Interviewer: This site on L-dopachrome isomerase from Marasmiineae mixes greasy side chains with loop backbone and scattered charges. A nanobody has to cover the grease without stranding the polar groups.

The target is: MPIIELTTNVKAPDAKAFTTALSQKSAEILGMTKYVTVTYKYDESMIFGGTYDPAFTMNVLTVLGIPTEKNAGFSQGFFEFFEKELGVPNDRGYIVFNDPGADRLGYKGTTFNIILASMPSRD

The starting nanobody is: EVQLVESGGGLVQTGDSLRLSCAASGSLEIFRLFAWFRQAPGKQRELVARVDADGRTKYADFAKVRFTISRDTAKQTVYLQMSSLRPEDTAVYYCAVVQFPDAYWGQGTQVTVSS

In silico complex, binder last:
Amino acid sequence: MPIIELTTNVKAPDAKAFTTALSQKSAEILGMTKYVTVTYKYDESMIFGGTYDPAFTMNVLTVLGIPTEKNAGFSQGFFEFFEKELGVPNDRGYIVFNDPGADRLGYKGTTFNIILASMPSRD
Amino acid sequence: EVQLVESGGGLVQTGDSLRLSCAASGSLEIFRLFAWFRQAPGKQRELVARVDADGRTKYADFAKVRFTISRDTAKQTVYLQMSSLRPEDTAVYYCAVVQFPDAYWGQGTQVTVSS
Repeated sequence: MPIIELTTNVKAPDAKAFTTALSQKSAEILGMTKYVTVTYKYDESMIFGGTYDPAFTMNVLTVLGIPTEKNAGFSQGFFEFFEKELGVPNDRGYIVFNDPGADRLGYKGTTFNIILASMPSRD
Repeated sequence: EVQLVESGGGLVQTGDSLRLSCAASGSLEIFRLFAWFRQAPGKQRELVARVDADGRTKYADFAKVRFTISRDTAKQTVYLQMSSLRPEDTAVYYCAVVQFPDAYWGQGTQVTVSS
């Protein structure tokens, strides 16, 4: 984790190839040691600044805190990737860095706070 | 992998203060959370305090007034300052780092508060 939710009016020719690339690039940008969960939504009707030219919105979701001093670098990496891969100019997207808190993340039929409290010490 | 080493535990008297330290090393991610847990004899392990990647903290009700979690990001070290200690604070205190879904734990440090 984090979790990436991308919406764009640009259709990827191969959606699974694109989400694979985005997952790997996201891990690189975000400094993760594991793959990043990604969803990709194509919305041909997305309007941005009054036009249907290439655009995106993206949510970067975590429950472990948002290191705000790093957000500019994260943003730069994602905007560069989307310009290269989707042809979206760097002024036609928004990225939200979002942390609802660990007690608001469901996992294994419970919340992350409960899962953390039940984890035993491991060697 | 991540390694955690707690220190600073010991035997103290009611009303004393104590500072626990936890040094973290290894493959630390940017999106990580540090926590202190404790386990008293015959009790379940319980959260004491946690601090997230942007420095925000959360405390169990029993700790809100008397305990302070903090970190030194440069040293990858997290602290638990405990004040006005009581016999019911007697427990093994564990440091954890969460890089969800993984969690890494130290071996614990004993805190014993005599009456």

How do we judge an edit?

Designer: Structures and outcomes alike are computed from models of the complex, not measured. Each step edits the nanobody and is compared with the working design, the best so far. Numbering runs sequentially along each chain, not by an antibody scheme.

Interviewer: What is the expected outcome of F31V in CDR1 with Y104W in CDR3?

Designer: Probably much diminished binding. F31 lies against target P2, L30, M32, T62, P67 and F74, while Y104 only grazes target K34. The variant cannot be placed reliably. Valine may be too short for that largely hydrophobic patch, but either edit could be responsible.

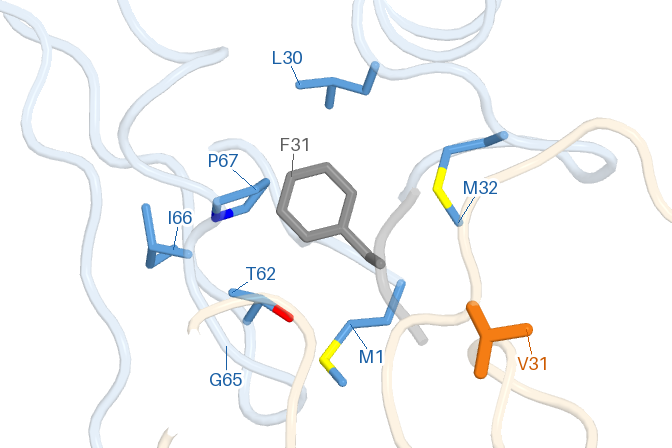
F31V, laid onto the earlier design's pose near target L30, M32, T62 and P67, with the old side chain gray, the new one orange and target residues blue. Only one of the repeated predictions is pictured each time, with dashes for its possible hydrogen bonds; the text follows the consensus of the predictions, so the two can differ.

Interviewer: Characterise I30S in CDR1 with P101Y in CDR3.

Designer: Unfavourable: predicted binding suffers. I30 rests on target P67, K70 and F74, and P101 brushes target Y107. No dependable pose emerges. Small, polar serine seems a poor cover for those rings, although P101Y clouds the attribution.

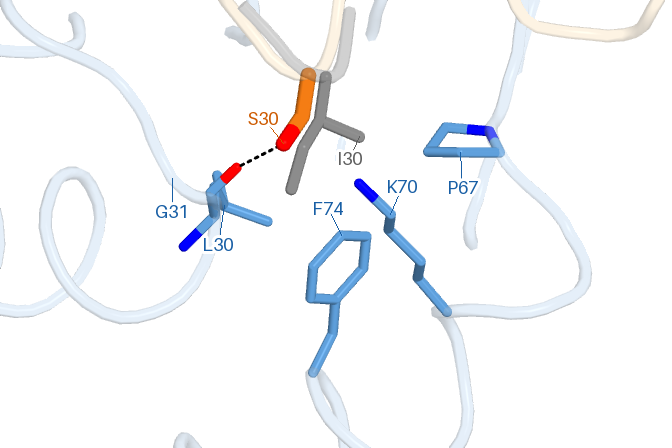
I30S beside target P67, K70 and F74.

Interviewer: Is D54G, in CDR2, tighter or looser?

Designer: Tighter, by prediction, so it joins the working design. The aspartate leans on target G65 and I66, whereas glycine only skims target L64 through P67. The nanobody's F100 also loses its backbone hydrogen bond to target M1. These contacts don't explain the gain; shedding a charge beside a nonpolar loop may help.

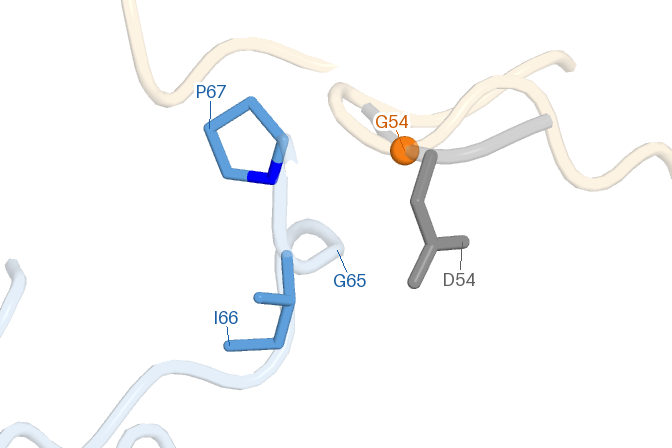
D54G beside target G65, I66 and P67.

Interviewer: What should we expect from I30P with F31D?

Designer: Probably diminished binding. Proline keeps contact with target G31 but, lacking an amide hydrogen, loses the backbone bond I30 makes there. It also leaves target P67, K70 and F74. Aspartate replaces the aromatic ring with a charge among target M32, L64 and I66. Both changes look costly, despite new hydrogen bonds from CDR2.

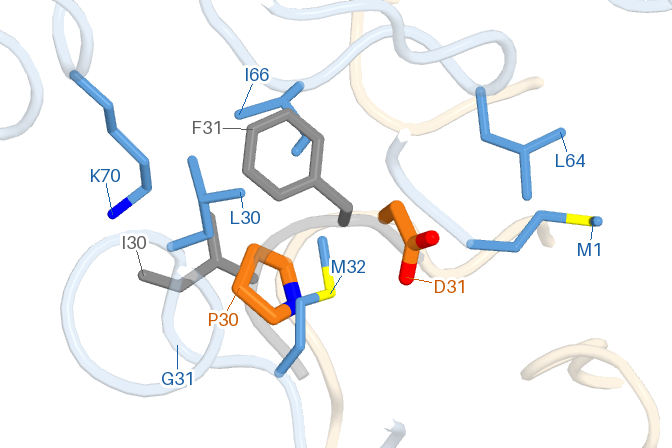
I30P and F31D near target G31, M32, L64 and I66.

Interviewer: How do L33I in CDR1 and R50P in CDR2 affect binding?

Designer: Unfavourably, in the model. Residue 33 trades target L64 for L116. R50 only lightly meets target N113 and L116 in the working design, and proline settles against L116. Meanwhile, the nanobody's I30 loses target P67 and K70. Proline may distort the strand leading into CDR2, but the edits aren't separated.

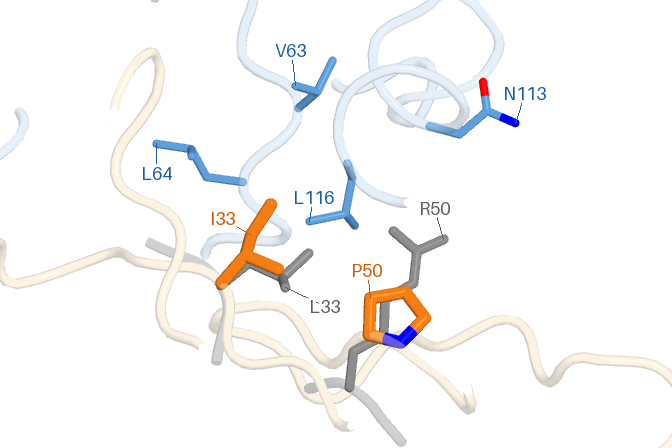
L33I and R50P near target L64, N113 and L116.

Interviewer: Tighter or looser with R32L in CDR1 and Y104R?

Designer: Predicted looser. Residue 32 just brushes target L64 either way, and residue 104 has no lasting partner before or after. Small gains and losses elsewhere leave the decline unexplained.

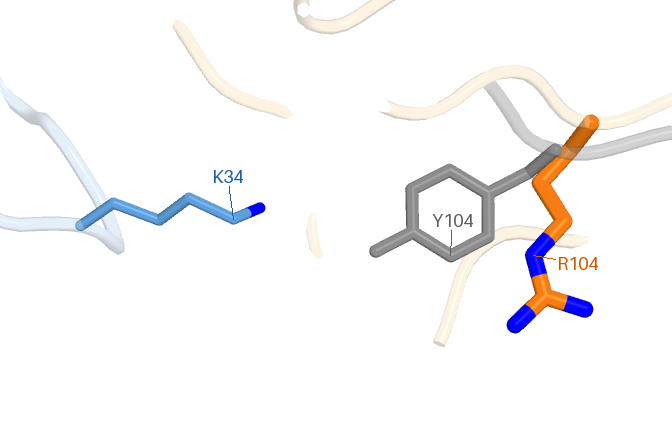
Y104R with target K34.

Interviewer: What is the likely result of D52L in CDR2?

Designer: Probably much weaker binding. D52 sits against target L64 and G65, close to the like charge of target D99. Leucine removes that repulsion, yet the model finds no trustworthy arrangement. I infer that a branched hydrocarbon fits poorly beside this backbone and carboxylate.

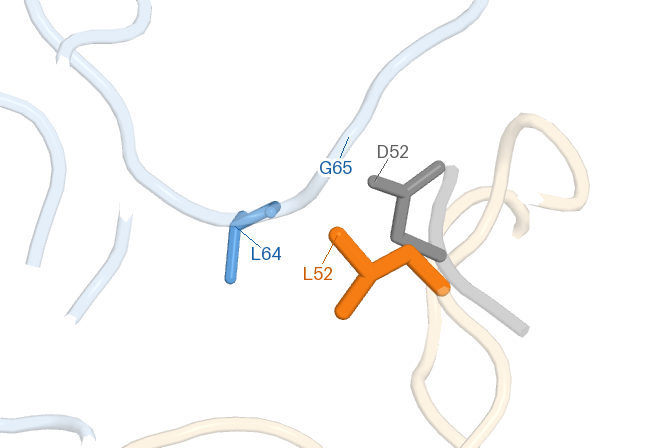
D52L beside target L64 and G65.

Interviewer: Describe the effect of A53H, also in CDR2.

Designer: Strongly unfavourable, as modelled. A53 nestles against target G65 and makes a backbone hydrogen bond with target L64. With histidine, the pose becomes uncertain. Such a close approach probably leaves little room for a ring.

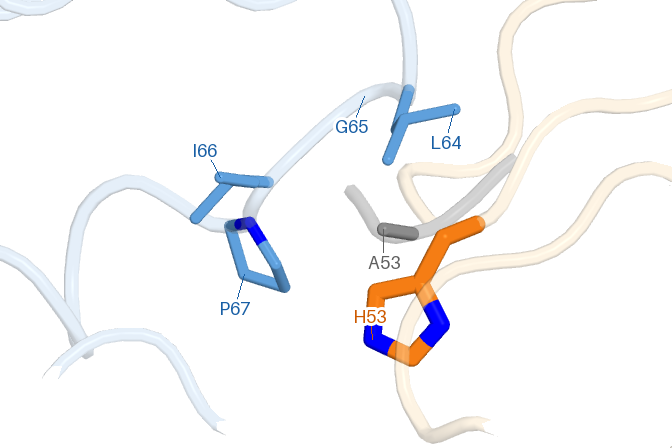
A53H beside target L64, G65, I66 and P67.

Interviewer: Does I30V tighten or loosen binding?

Designer: Neither; predicted affinity is about the same. Valine keeps the backbone bond to target G31 and contact with P67 and K70, while trading target F74 for L30. A smaller hydrophobe seems adequate, but the working design retains isoleucine.

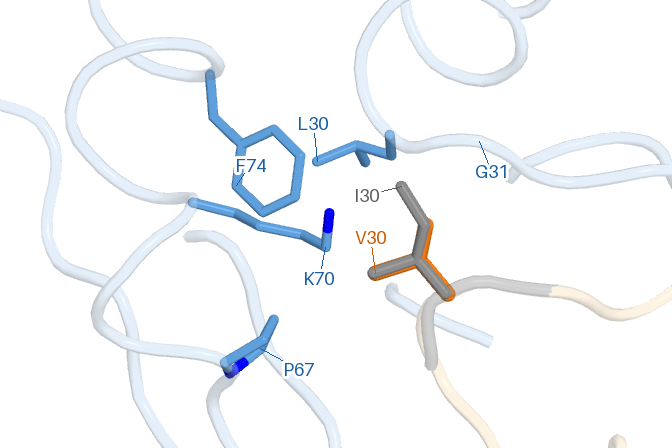
I30V among target L30, G31, P67, K70 and F74.

Interviewer: What do you expect from A53W with A96M in CDR3?

Designer: Probably a large loss of binding. Tryptophan keeps the backbone bond to target L64 and reaches beyond G65 to M32, T62, I66, P67 and F74. But the nanobody shifts, and its I30 loses target P67, K70 and F74. Residue 96 makes no steady contact in either form. The big ring appears to displace CDR1, though A96M may contribute.

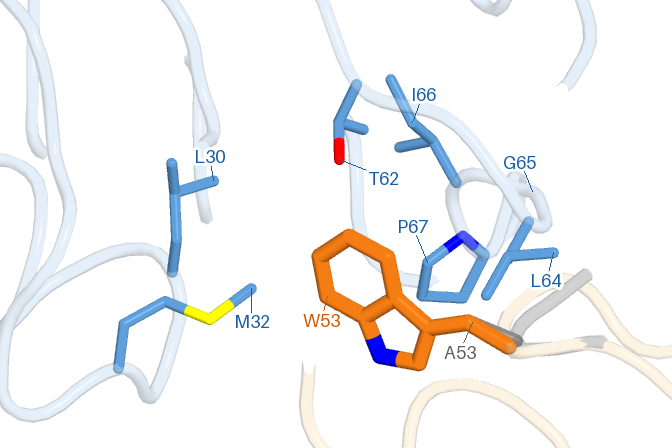
A53W near target M32, T62, L64, G65, I66 and P67.

Interviewer: Characterise L33G.

Designer: Very unfavourable: computed binding falls sharply. L33 touches target L64, and with glycine no convincing pose remains. Removing the side chain plausibly leaves a hydrophobic gap and makes CDR1 floppier.

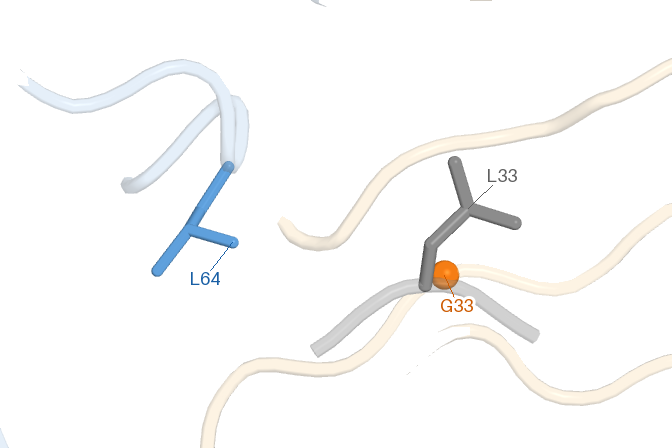
L33G beside target L64.

Interviewer: Is E29G, in CDR1, tighter or looser?

Designer: Much looser, by prediction. E29 lies along target M32 and T33, hydrogen-bonding to both the side chain and backbone of T33. Glycine gives all that up and merely grazes target G31, suggesting that this polar link anchors the loop.

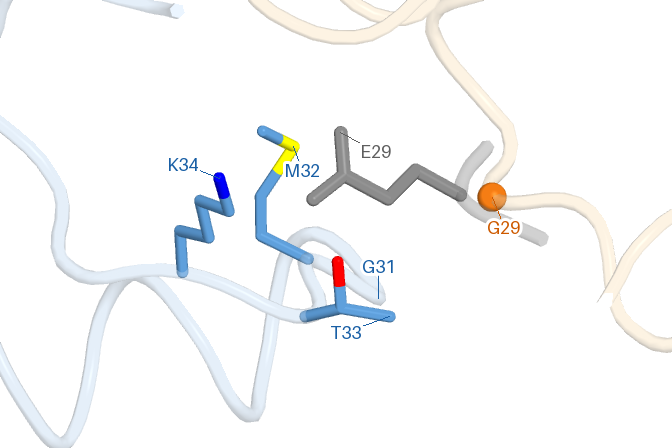
E29G near target G31, M32, T33 and K34.

Interviewer: And the expected outcome of E29Q?

Designer: Probably unchanged binding. Glutamine still lies along target M32 and T33 and bonds to the T33 side chain, though the bond to its backbone goes. Reach and hydrogen bonding seem to matter more than charge. The working design keeps glutamate.

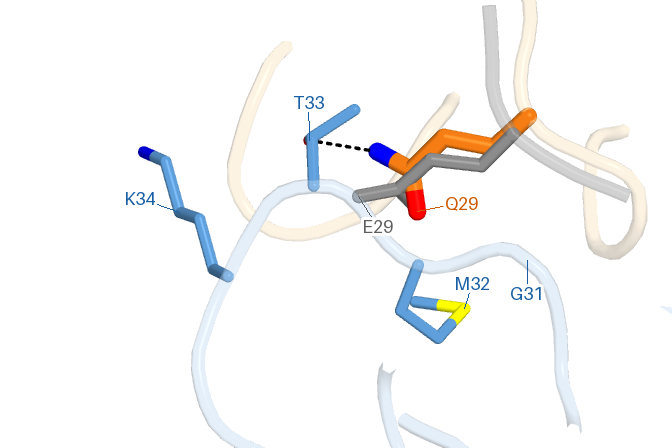
E29Q near target G31, M32, T33 and K34.

Interviewer: What effect does I30F have?

Designer: Neutral: modelled binding is essentially unaltered. Phenylalanine keeps target K70, F74 and the backbone bond to G31, exchanging target P67 for L30. This spot apparently accepts hydrophobes of several sizes, and isoleucine stays.

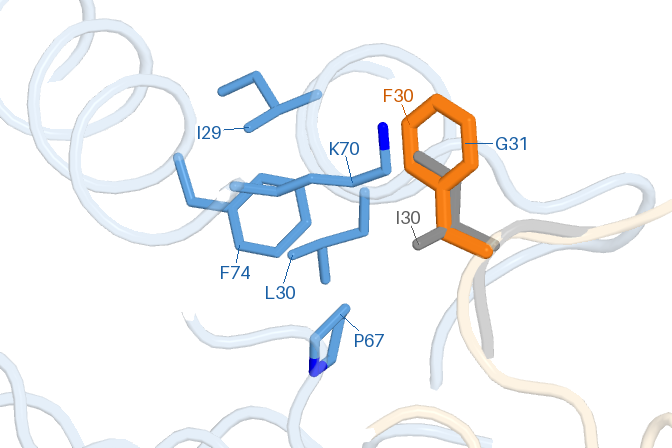
I30F among target L30, G31, P67, K70 and F74.

Interviewer: Tighter or looser with R32N and D52S?

Designer: Predicted to be far looser. Residue 32 remains at the fringe of target L64. Serine escapes the repulsion from target D99 but hardly reaches L64 and G65, where aspartate sits snugly. It may be too short, though R32N could share the blame.

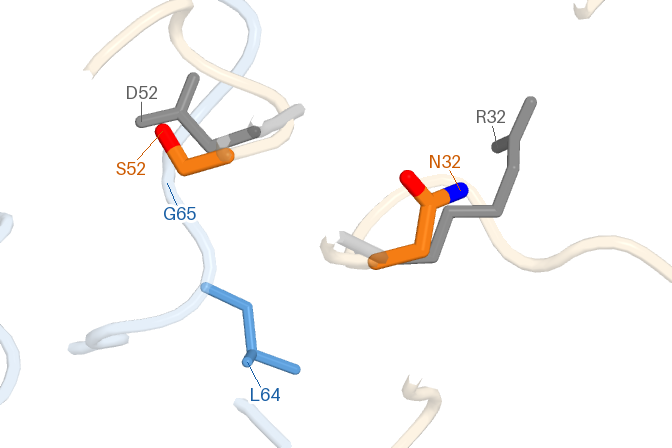
R32N and D52S near target L64 and G65.

Interviewer: What is the likely outcome of E29D with A53L?

Designer: Probably greatly diminished binding. The complex is too uncertain to read new contacts. Aspartate may fall short of target T33, which glutamate reaches, and leucine may crowd target G65, where alanine fits. Either could suffice.

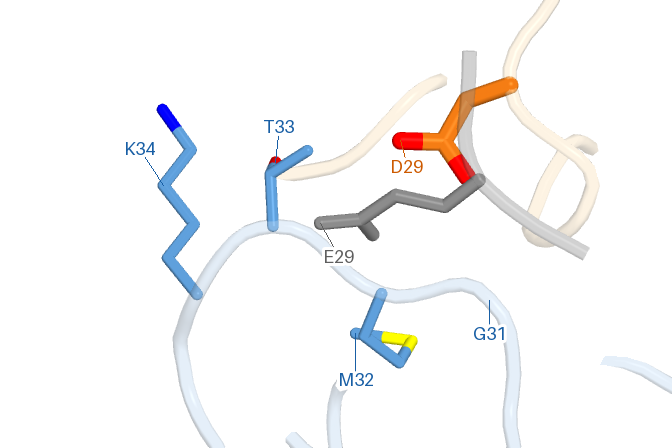
E29D near target G31, M32, T33 and K34.

Interviewer: Characterise L33I with D52N.

Designer: Favourable: predicted binding improves, and both edits are carried forward. Isoleucine keeps target L64 and adds L116. Asparagine stays against target L64 and G65 while hydrogen-bonding to target D99 and the backbone of V63. It has aspartate's shape but can donate hydrogen bonds, so a repulsion becomes a pairing. That is persuasive chemistry, although neither edit is tested alone.

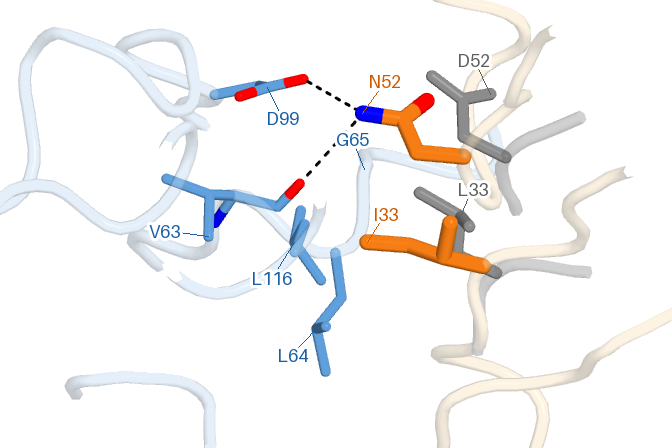
L33I and D52N among target V63, L64, G65, D99 and L116.

Interviewer: Does E29I make a tighter or looser binder?

Designer: A much looser one, the prediction says. Isoleucine's side chain cannot replace glutamate's hydrogen bonds to target T33, and the nanobody has no credible placement. This supports a need for a long polar residue here.

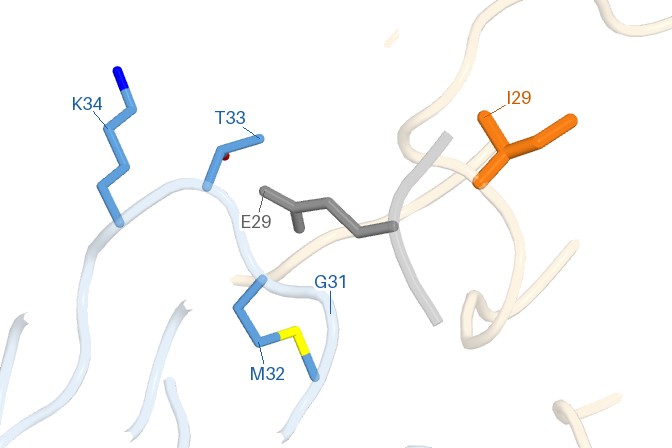
E29I near target G31, M32, T33 and K34.

Interviewer: What do you expect from F31L with V98I in CDR3?

Designer: Probably improved binding, so both enter the working design. Leucine keeps target L30, M32 and L64 but gives up T62, G65, P67 and F74. Residue 98 touches target L116 and M119 before and after, and framework F37 gains target A117. The contacts don't clearly explain the gain; a better hydrophobic fit at either position is possible.

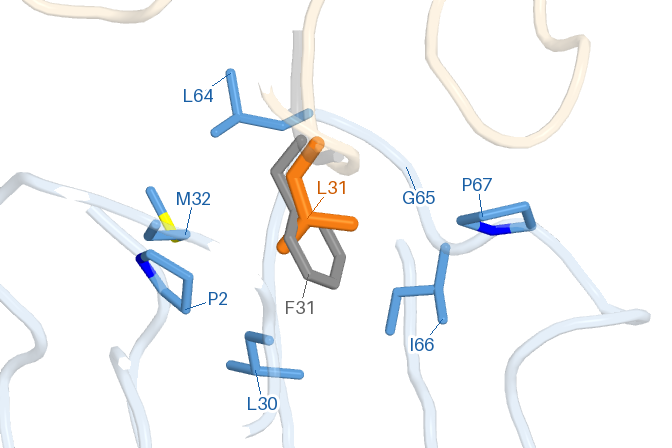
F31L near target L30, M32, L64 and P67.

Interviewer: Which design comes out best overall?

Designer: The one carrying F31L, L33I, D52N, D54G and V98I. Its modelled interface is confident, and it is predicted to bind far better than the start.

Its sequence is: EVQLVESGGGLVQTGDSLRLSCAASGSLEILRIFAWFRQAPGKQRELVARVNAGGRTKYADFAKVRFTISRDTAKQTVYLQMSSLRPEDTAVYYCAVIQFPDAYWGQGTQVTVSS

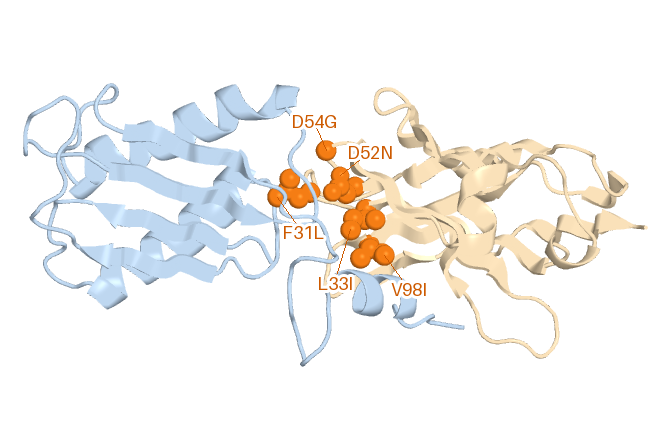
The final complex, with the target pale blue, the nanobody pale orange and side chains that differ from the start as orange spheres.

Interviewer: So what does this target want from a binder?

Designer: The predictions favour hydrophobic cover flanked by well-matched polar groups. In CDR1, that means a long hydrogen-bonding residue at 29, glutamate or glutamine, for target T33. Position 30 takes isoleucine, valine or phenylalanine near target P67 and F74, while leucine at 31 and isoleucine at 33 cover target L30, M32, L64 and L116.

In CDR2, they favour asparagine at 52 for target V63 and D99, little alanine at 53 against the target backbone, and glycine at 54.

The nanobody's I98, F100 and W105 cover the target's hydrophobic stretch from F112 to P120, and its D102 and R56 form salt bridges with target K34 and D99. Of those, only position 98 is varied, so their importance is inferred from the model.

The predictions argue against glycine or isoleucine at 29, glycine at 33, leucine at 52 and bulk at 53. Paired edits also caution against serine or proline at 30, valine or aspartate at 31, proline at 50 and serine at 52.